# Reviewing a minibinder against acylphosphatase

A tryptophan stood out on the helix at this site on acylphosphatase, with a phenylalanine beside it and glycine-containing loops and several arginines nearby. An 82-residue minibinder met this surface with two helices.

Target sequence: MASHGEASPYAVRLSARVFGVVQGVGFRFWTMGKAEELGLTGEVRNVDDGSVAVVAEGPEPQVRALLDWLKSDRTPGRVERVEDELSAADGSFHGFRAR

Starting binder: SEEERLENEEENRVLANDLKDAVQYLKRKGNPPAADLKEFKRHAEKLLKAPDITEEDRAQAEKSIKEIEVMIEEAKAREAAQ

In silico complex, binder last:
């Protein structure tokens, strides 16, 4: 069921926007490592306004673990605010990419 | 495929540059715990094995990893002195 790392119909999708001192600090690299550890698909990218956008799909407990980590003081840099939404996964990602 | 190769090369370039920026930030920011640096190094070492990594990007990642290793030893020394 979760053996491929691709999202399935029972999976959820996190769309998050992370604000703070989050670019130029290794945030994308760190997020990708965490997402892969959790077996999630999706992507992380820098946004021109200085924020980082994260989309992750997978089983809800693992997606919520990633969101908890994004909100924690364990990330590189300094996360000041996270805007997030959970929805149904659509299975559009083939792994986790950084952009 | 050639398209996949080019996508991998672009991602690897982004990650190598991101790693380089992270090291520069950590040197200026101060003293992260050795444990955090070791976890960061583990992720950085995966980049050395990334599919389609160019020699230039791999060399930059190797340089960054050596810098992280120095930072780990410095952090361990600070923690032992506390």
């Amino acid at each position: 069921m979760a053996s491929h790392g691709e999202a399935s119909p029972y999976a959820v999708r996190l769309s998050a926007r992370v604000f703070g001192v989050v670019q130029g600090v290794g945030f994308r690299f760190w997020t990708m490592g965490k997402a892969e550890e959790l077996g999630l698909t999706g992507e992380v990218r820098n946004v021109d306004d200085g924020s980082v956008a994260v989309v992750a799909e997978g089983p809800e407990p693992q997606v919520r673990a990633l969101l908890d980590w994004l909100k924690s003081d364990r990330t590189p840099g300094r996360v000041e605010r996270v805007e997030d939404e959970l929805s149904a996964a659509d299975g559009s990602f083939h792994g986790f990419r950084a952009r | 495929s050639e398209e996949e190769r080019l996508e991998n090369e672009e991602e690897n370039r982004v990650l190598a540059n991101d790693l380089k920026d992270a090291v520069q930030y950590l040197k200026r920011k101060g003293n992260p715990p050795a444990a955090d640096l070791k976890e960061f190094k583990r992720h950085a070492e995966k980049l050395l094995k990334a599919p389609d990594i160019t020699e230039e990007d791999r060399a930059q990642a190797e340089k960054s990893i050596k810098e992280i290793e120095v930072m780990i030893e410095e952090a361990k020394a600070r923690e032992a002195a506390q």

Every structure and change in binding was computed, and none was checked by experiment. Each round mutated the working design, the best binder so far, and was compared with it.

## Round 1: E11Q and V14I

In the binder's first helix, E11 formed a salt bridge with target R97 and hydrogen-bonded to the target's A98 backbone, while V14 touched target R99. When both mutations were introduced, predicted binding improved, and both were kept. Q11 retained the backbone bond and exchanged the salt bridge for a hydrogen bond. I14 still met R99, perhaps covering it better, but neither mutation could be credited alone.

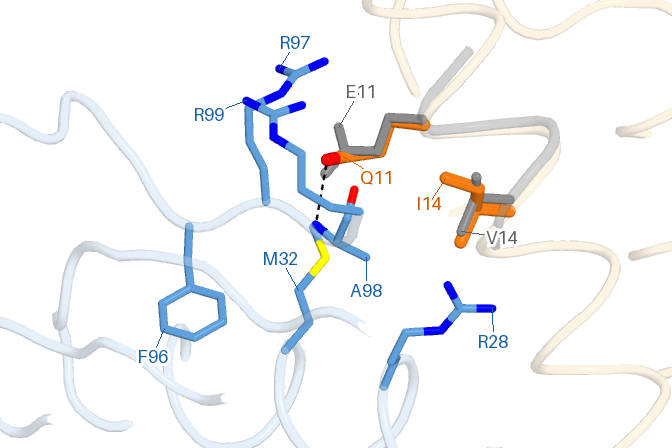
E11Q and V14I near target R97, A98 and R99, with old side chains gray, new ones orange and target residues blue. Throughout, dashed lines are the polar contacts of just the one model drawn; some don't hold up in repeat predictions, and the text doesn't count them.

## Round 2: I14W

Binder I14 rested against target R99. Tryptophan there was computed to be strongly unfavorable, so isoleucine stayed. W14 reached target R28 as well as R99, but binder Q11 lost its hydrogen bond to target R97, and binder D18 lost contact with target G26. The bulky ring may have displaced its neighbors.

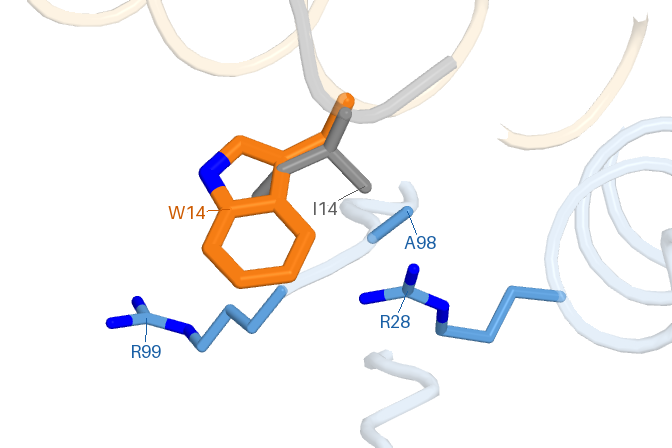
I14W beside target R28, A98 and R99.

## Round 3: H43S

H43, in the binder's second helix, lay against target F29 and G33. Modelled binding after H43S remained comparable, and the mutation was not adopted. Serine touched only F29, suggesting that the G33 contact contributed little.

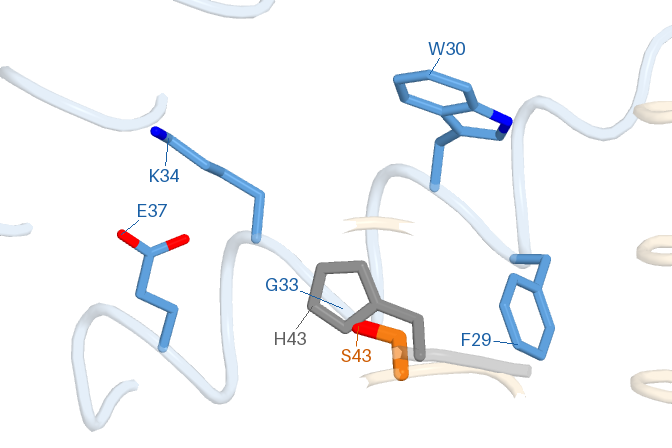
H43S facing target F29, G33 and E37.

## Round 4: Y25H

Y25, in the binder's first helix, touched target loop residues V25 and G77. The Y25H variant was predicted to bind about as strongly, and tyrosine stayed. Histidine kept both contacts, so one ring apparently served as well as the other.

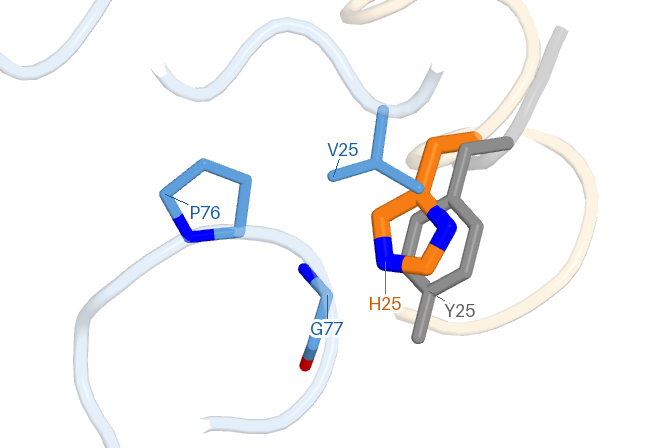
Y25H near target V25, P76 and G77.

## Round 5: Y25D

The same binder tyrosine, against target V25 and G77, next became aspartate. This improved the working design's predicted grip and was carried forward. D25 touched target V25 and P76 and hydrogen-bonded to the G77 backbone. Binder K29 gained a bond to the target's T75 backbone, while binder D18 and L26 reached target F29 and W30, respectively. A short hydrogen-bond acceptor probably suited this loop better than either ring.

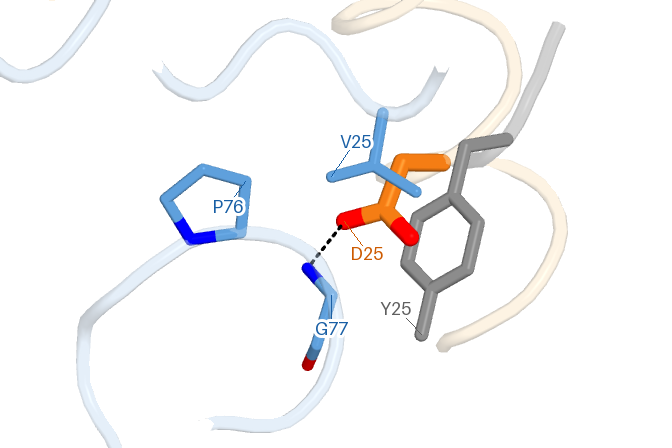
Y25D with target V25, P76 and G77.

## Round 6: Q11W and A22Q

Binder Q11 hydrogen-bonded to target R97 and the A98 backbone, while binder A22, on the same helix, only grazed target V25, G26 and W30. With both mutations introduced, predicted binding was greatly weakened, and they were dropped. No reliable bound arrangement emerged, so new contacts could not be assigned. Lost hydrogen bonds or crowding at either position were possible causes.

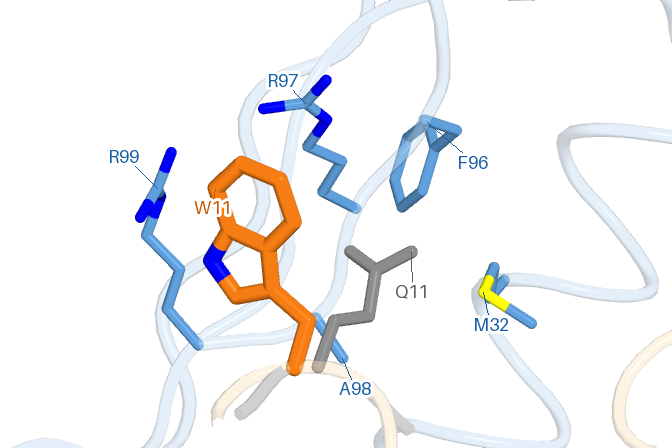
Q11W near target M32, R97 and A98.

## Round 7: E7W and I14Q

Early in the binder's first helix, E7 hydrogen-bonded through its backbone to target R97, and I14 touched target R99. The paired mutations were predicted to be highly unfavorable and were set aside. W7 lay against R97, and Q14 bonded to target R28 instead of meeting R99. Binder Q11, L15 and D18 also lost interactions. The helix may have shifted, though neither mutation could be blamed separately.

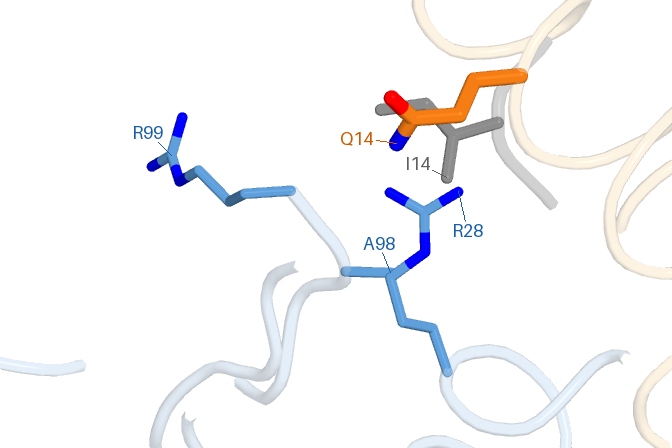
I14Q beside target R28, A98 and R99.

## Round 8: L26F

L26, in the binder's first helix, leaned on target W30. Computed binding after L26F remained comparable, and leucine stayed. Phenylalanine kept that contact, and salt bridges appeared from binder E39 and R42 to target K34 and E37. The contacts did not explain why these additions brought no gain.

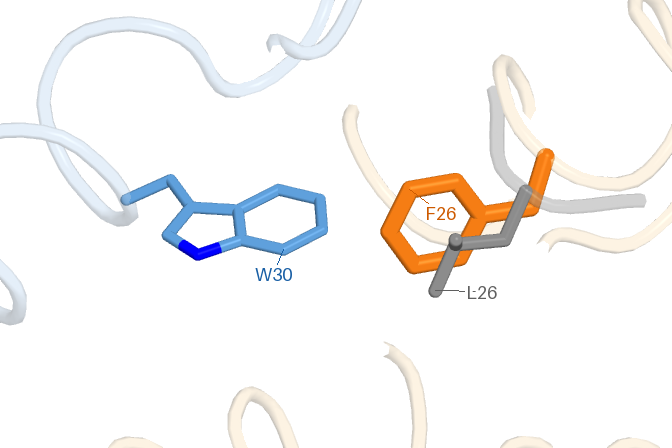
L26F next to target W30.

## Round 9: F40W

F40, in the binder's second helix, met both target F29 and W30. The F40W variant was expected to bind about as strongly and was not kept. W40 touched only W30, binder L26 lost contact with that ring, and binder Q11 lost its bond to target R97. The larger ring's surface may have offset these losses.

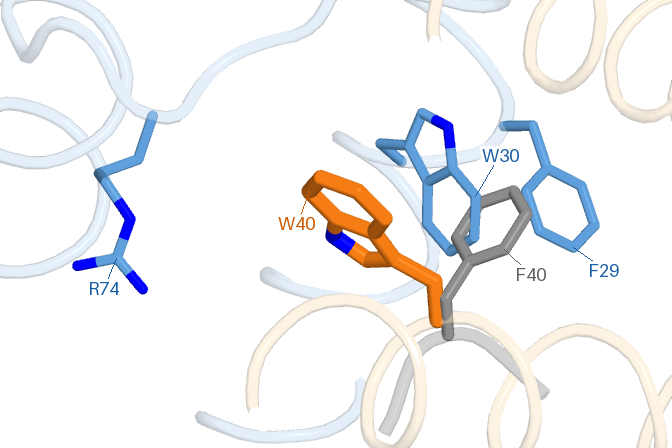
F40W near target F29, W30 and R74.

## Round 10: A22I and H43Y

Binder A22 lightly brushed target V25, G26 and W30, and binder H43 touched target F29 and G33. Adding both mutations loosened the working design's modelled grip, so neither was retained. I22 contacted target W30 and P76, while Y43 added a hydrogen bond to target E37. Binder L26 lost W30, hinting at crowding there, but the two effects could not be separated.

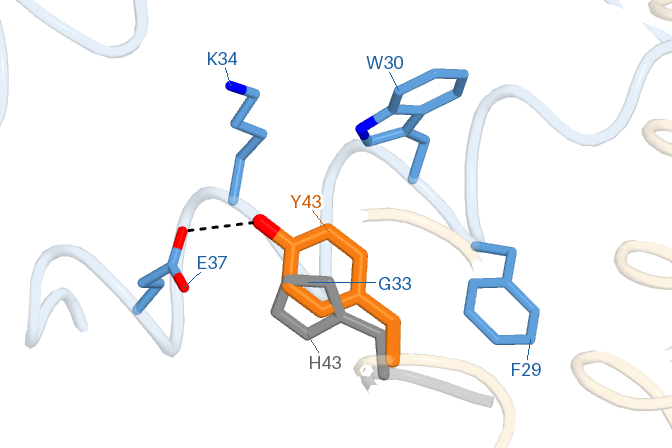
H43Y facing target F29, G33 and E37.

## Round 11: D18V

D18, in the binder's first helix, touched target G26, formed a salt bridge with target R28 and hydrogen-bonded to the target backbone at R28 and F29. When valine was introduced, predicted binding weakened sharply, and aspartate stayed. V18 still touched R28 and F29 but made no polar bonds. Binder Q11 lost both its hydrogen bonds, and binder I14 left target R99. The carboxylate probably anchored the binder by pairing with exposed backbone NH groups at the start of the target helix.

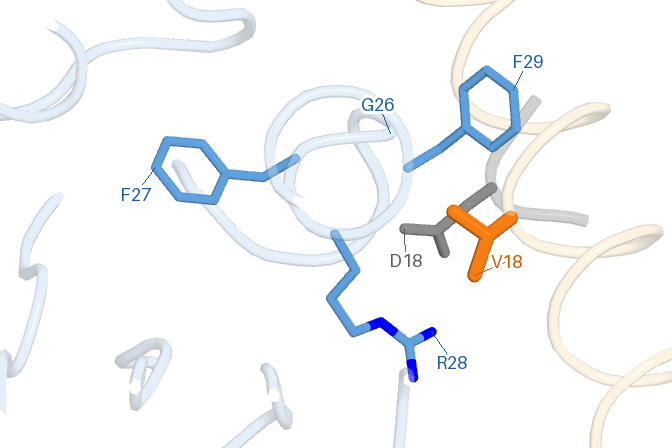
D18V beside target G26, R28 and F29.

## Round 12: D18I and E39S

Binder D18 bonded to target R28 and F29, while E39, in the binder's second helix, sat near the like-charged target E37. Mutating both was computed to be very unfavorable, and the pair was discarded. I18 touched R28 and F29 without polar bonds, and S39 made no lasting target contact. Any relief from repulsion was probably outweighed by losing aspartate, although E39S was never tried alone.

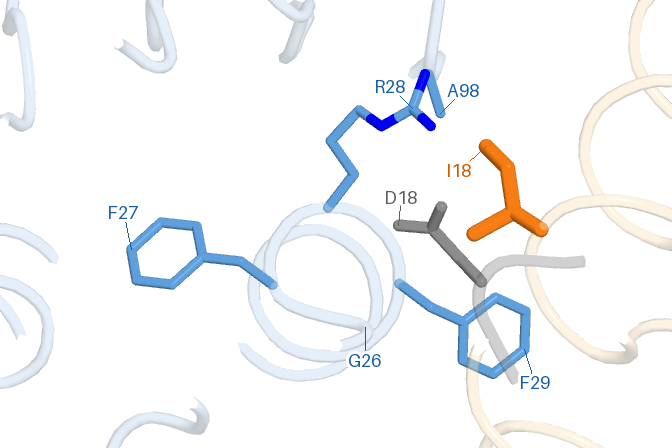
D18I near target G26, R28, F29 and A98.

## Round 13: D18K

Lysine reversed the charge of binder D18, the salt-bridge partner of target R28. Predicted binding deteriorated severely, and the working design stood. The complex could not be modelled with confidence. Lysine presumably repelled R28, and its amine could not accept the backbone hydrogen bonds.

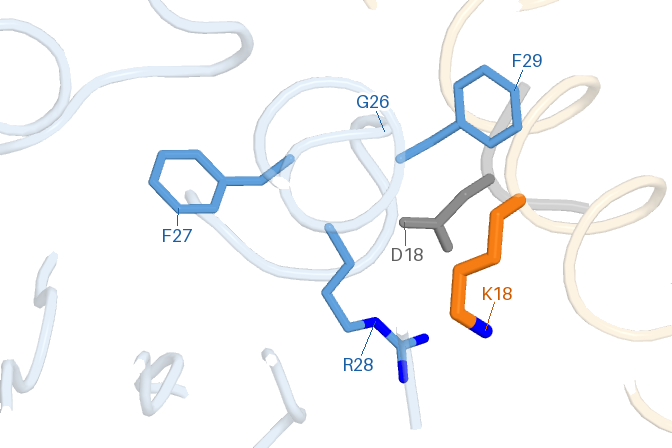
D18K with target G26, R28 and F29.

## Round 14: F40L

Binder F40 lay against the target's F29 and W30 rings. The F40L variant was predicted to bind far more strongly and became the working design. Leucine kept both contacts, binder E39 reached target W30 and formed a salt bridge with K34, and binder R42 paired with target E37. The smaller side chain may have let the second helix settle better, outweighing the loss of binder Q11's bond to target R97 and binder L26's contact with W30.

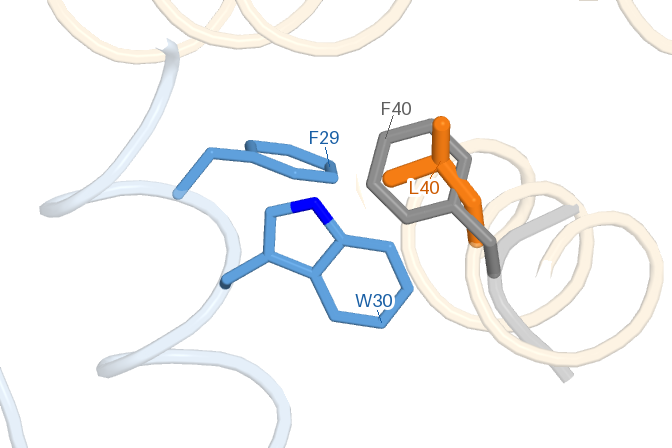
F40L against target F29 and W30.

## Round 15: D21E

D21, in the binder's first helix, touched target G24 and V25. Lengthening it to glutamate left the predicted grip essentially unchanged, so aspartate remained. E21 kept those contacts and bonded to the target's G26 backbone, a gain perhaps cancelled by the cost of ordering a longer side chain.

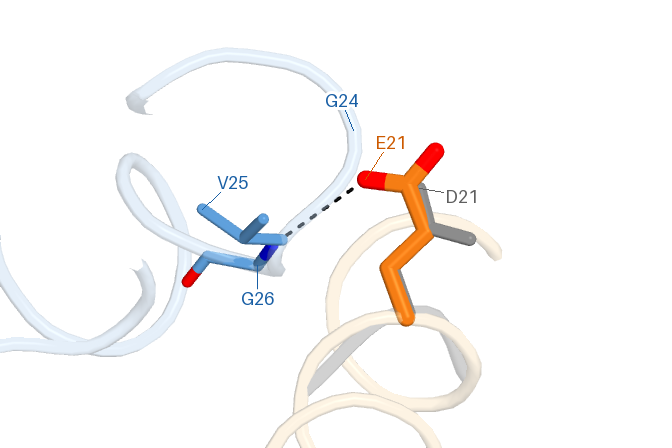
D21E beside target G24, V25 and G26.

## Round 16: D36E

D36, in the binder's second helix, formed a salt bridge with target R74. When D36E was introduced, computed binding was left about the same, and the mutation was not kept. Glutamate rested on target W30 instead, apparently an even trade.

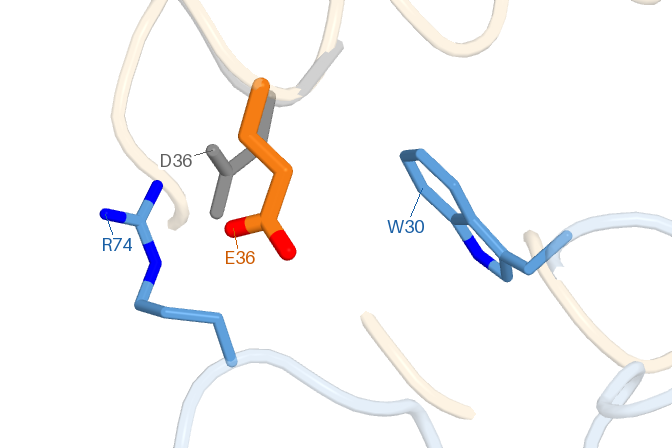
D36E near target W30 and R74.

## The resulting design

The best design overall carried E11Q, V14I, Y25D and F40L. It was predicted to bind far better than the starting binder, with a confidently modelled interface.

Final binder: SEEERLENEEQNRILANDLKDAVQDLKRKGNPPAADLKELKRHAEKLLKAPDITEEDRAQAEKSIKEIEVMIEEAKAREAAQ

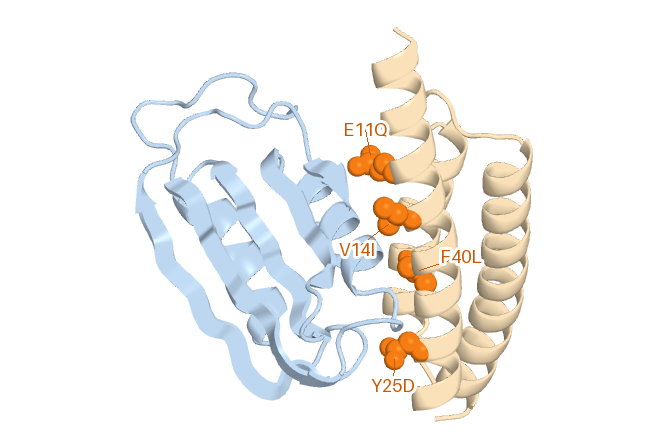
The whole final complex, with the target pale blue, the binder pale orange and side chains that differ from the start as orange spheres.

## What this target wants from a binder

The predictions favored short acidic side chains where the target exposed its backbone: binder D18 at target R28 and F29, and binder D25 at target G77. Against target F29 and W30, they preferred leucine at binder position 40 to either aromatic residue tried. Along target R97 to R99, they favored hydrogen-bonding Q11 and compact, hydrophobic I14 in the binder, a benefit established only for the pair. Binder positions 21, 26, 36 and 43 tolerated the single mutations tried.

The predictions argued against hydrophobic or positive residues at binder position 18 and tryptophan at 14. Enlarging binder A22 or placing tryptophan at 7 or 11 also warranted caution, though only paired mutations tested these. Added bulk and extra contacts did not reliably improve predicted binding.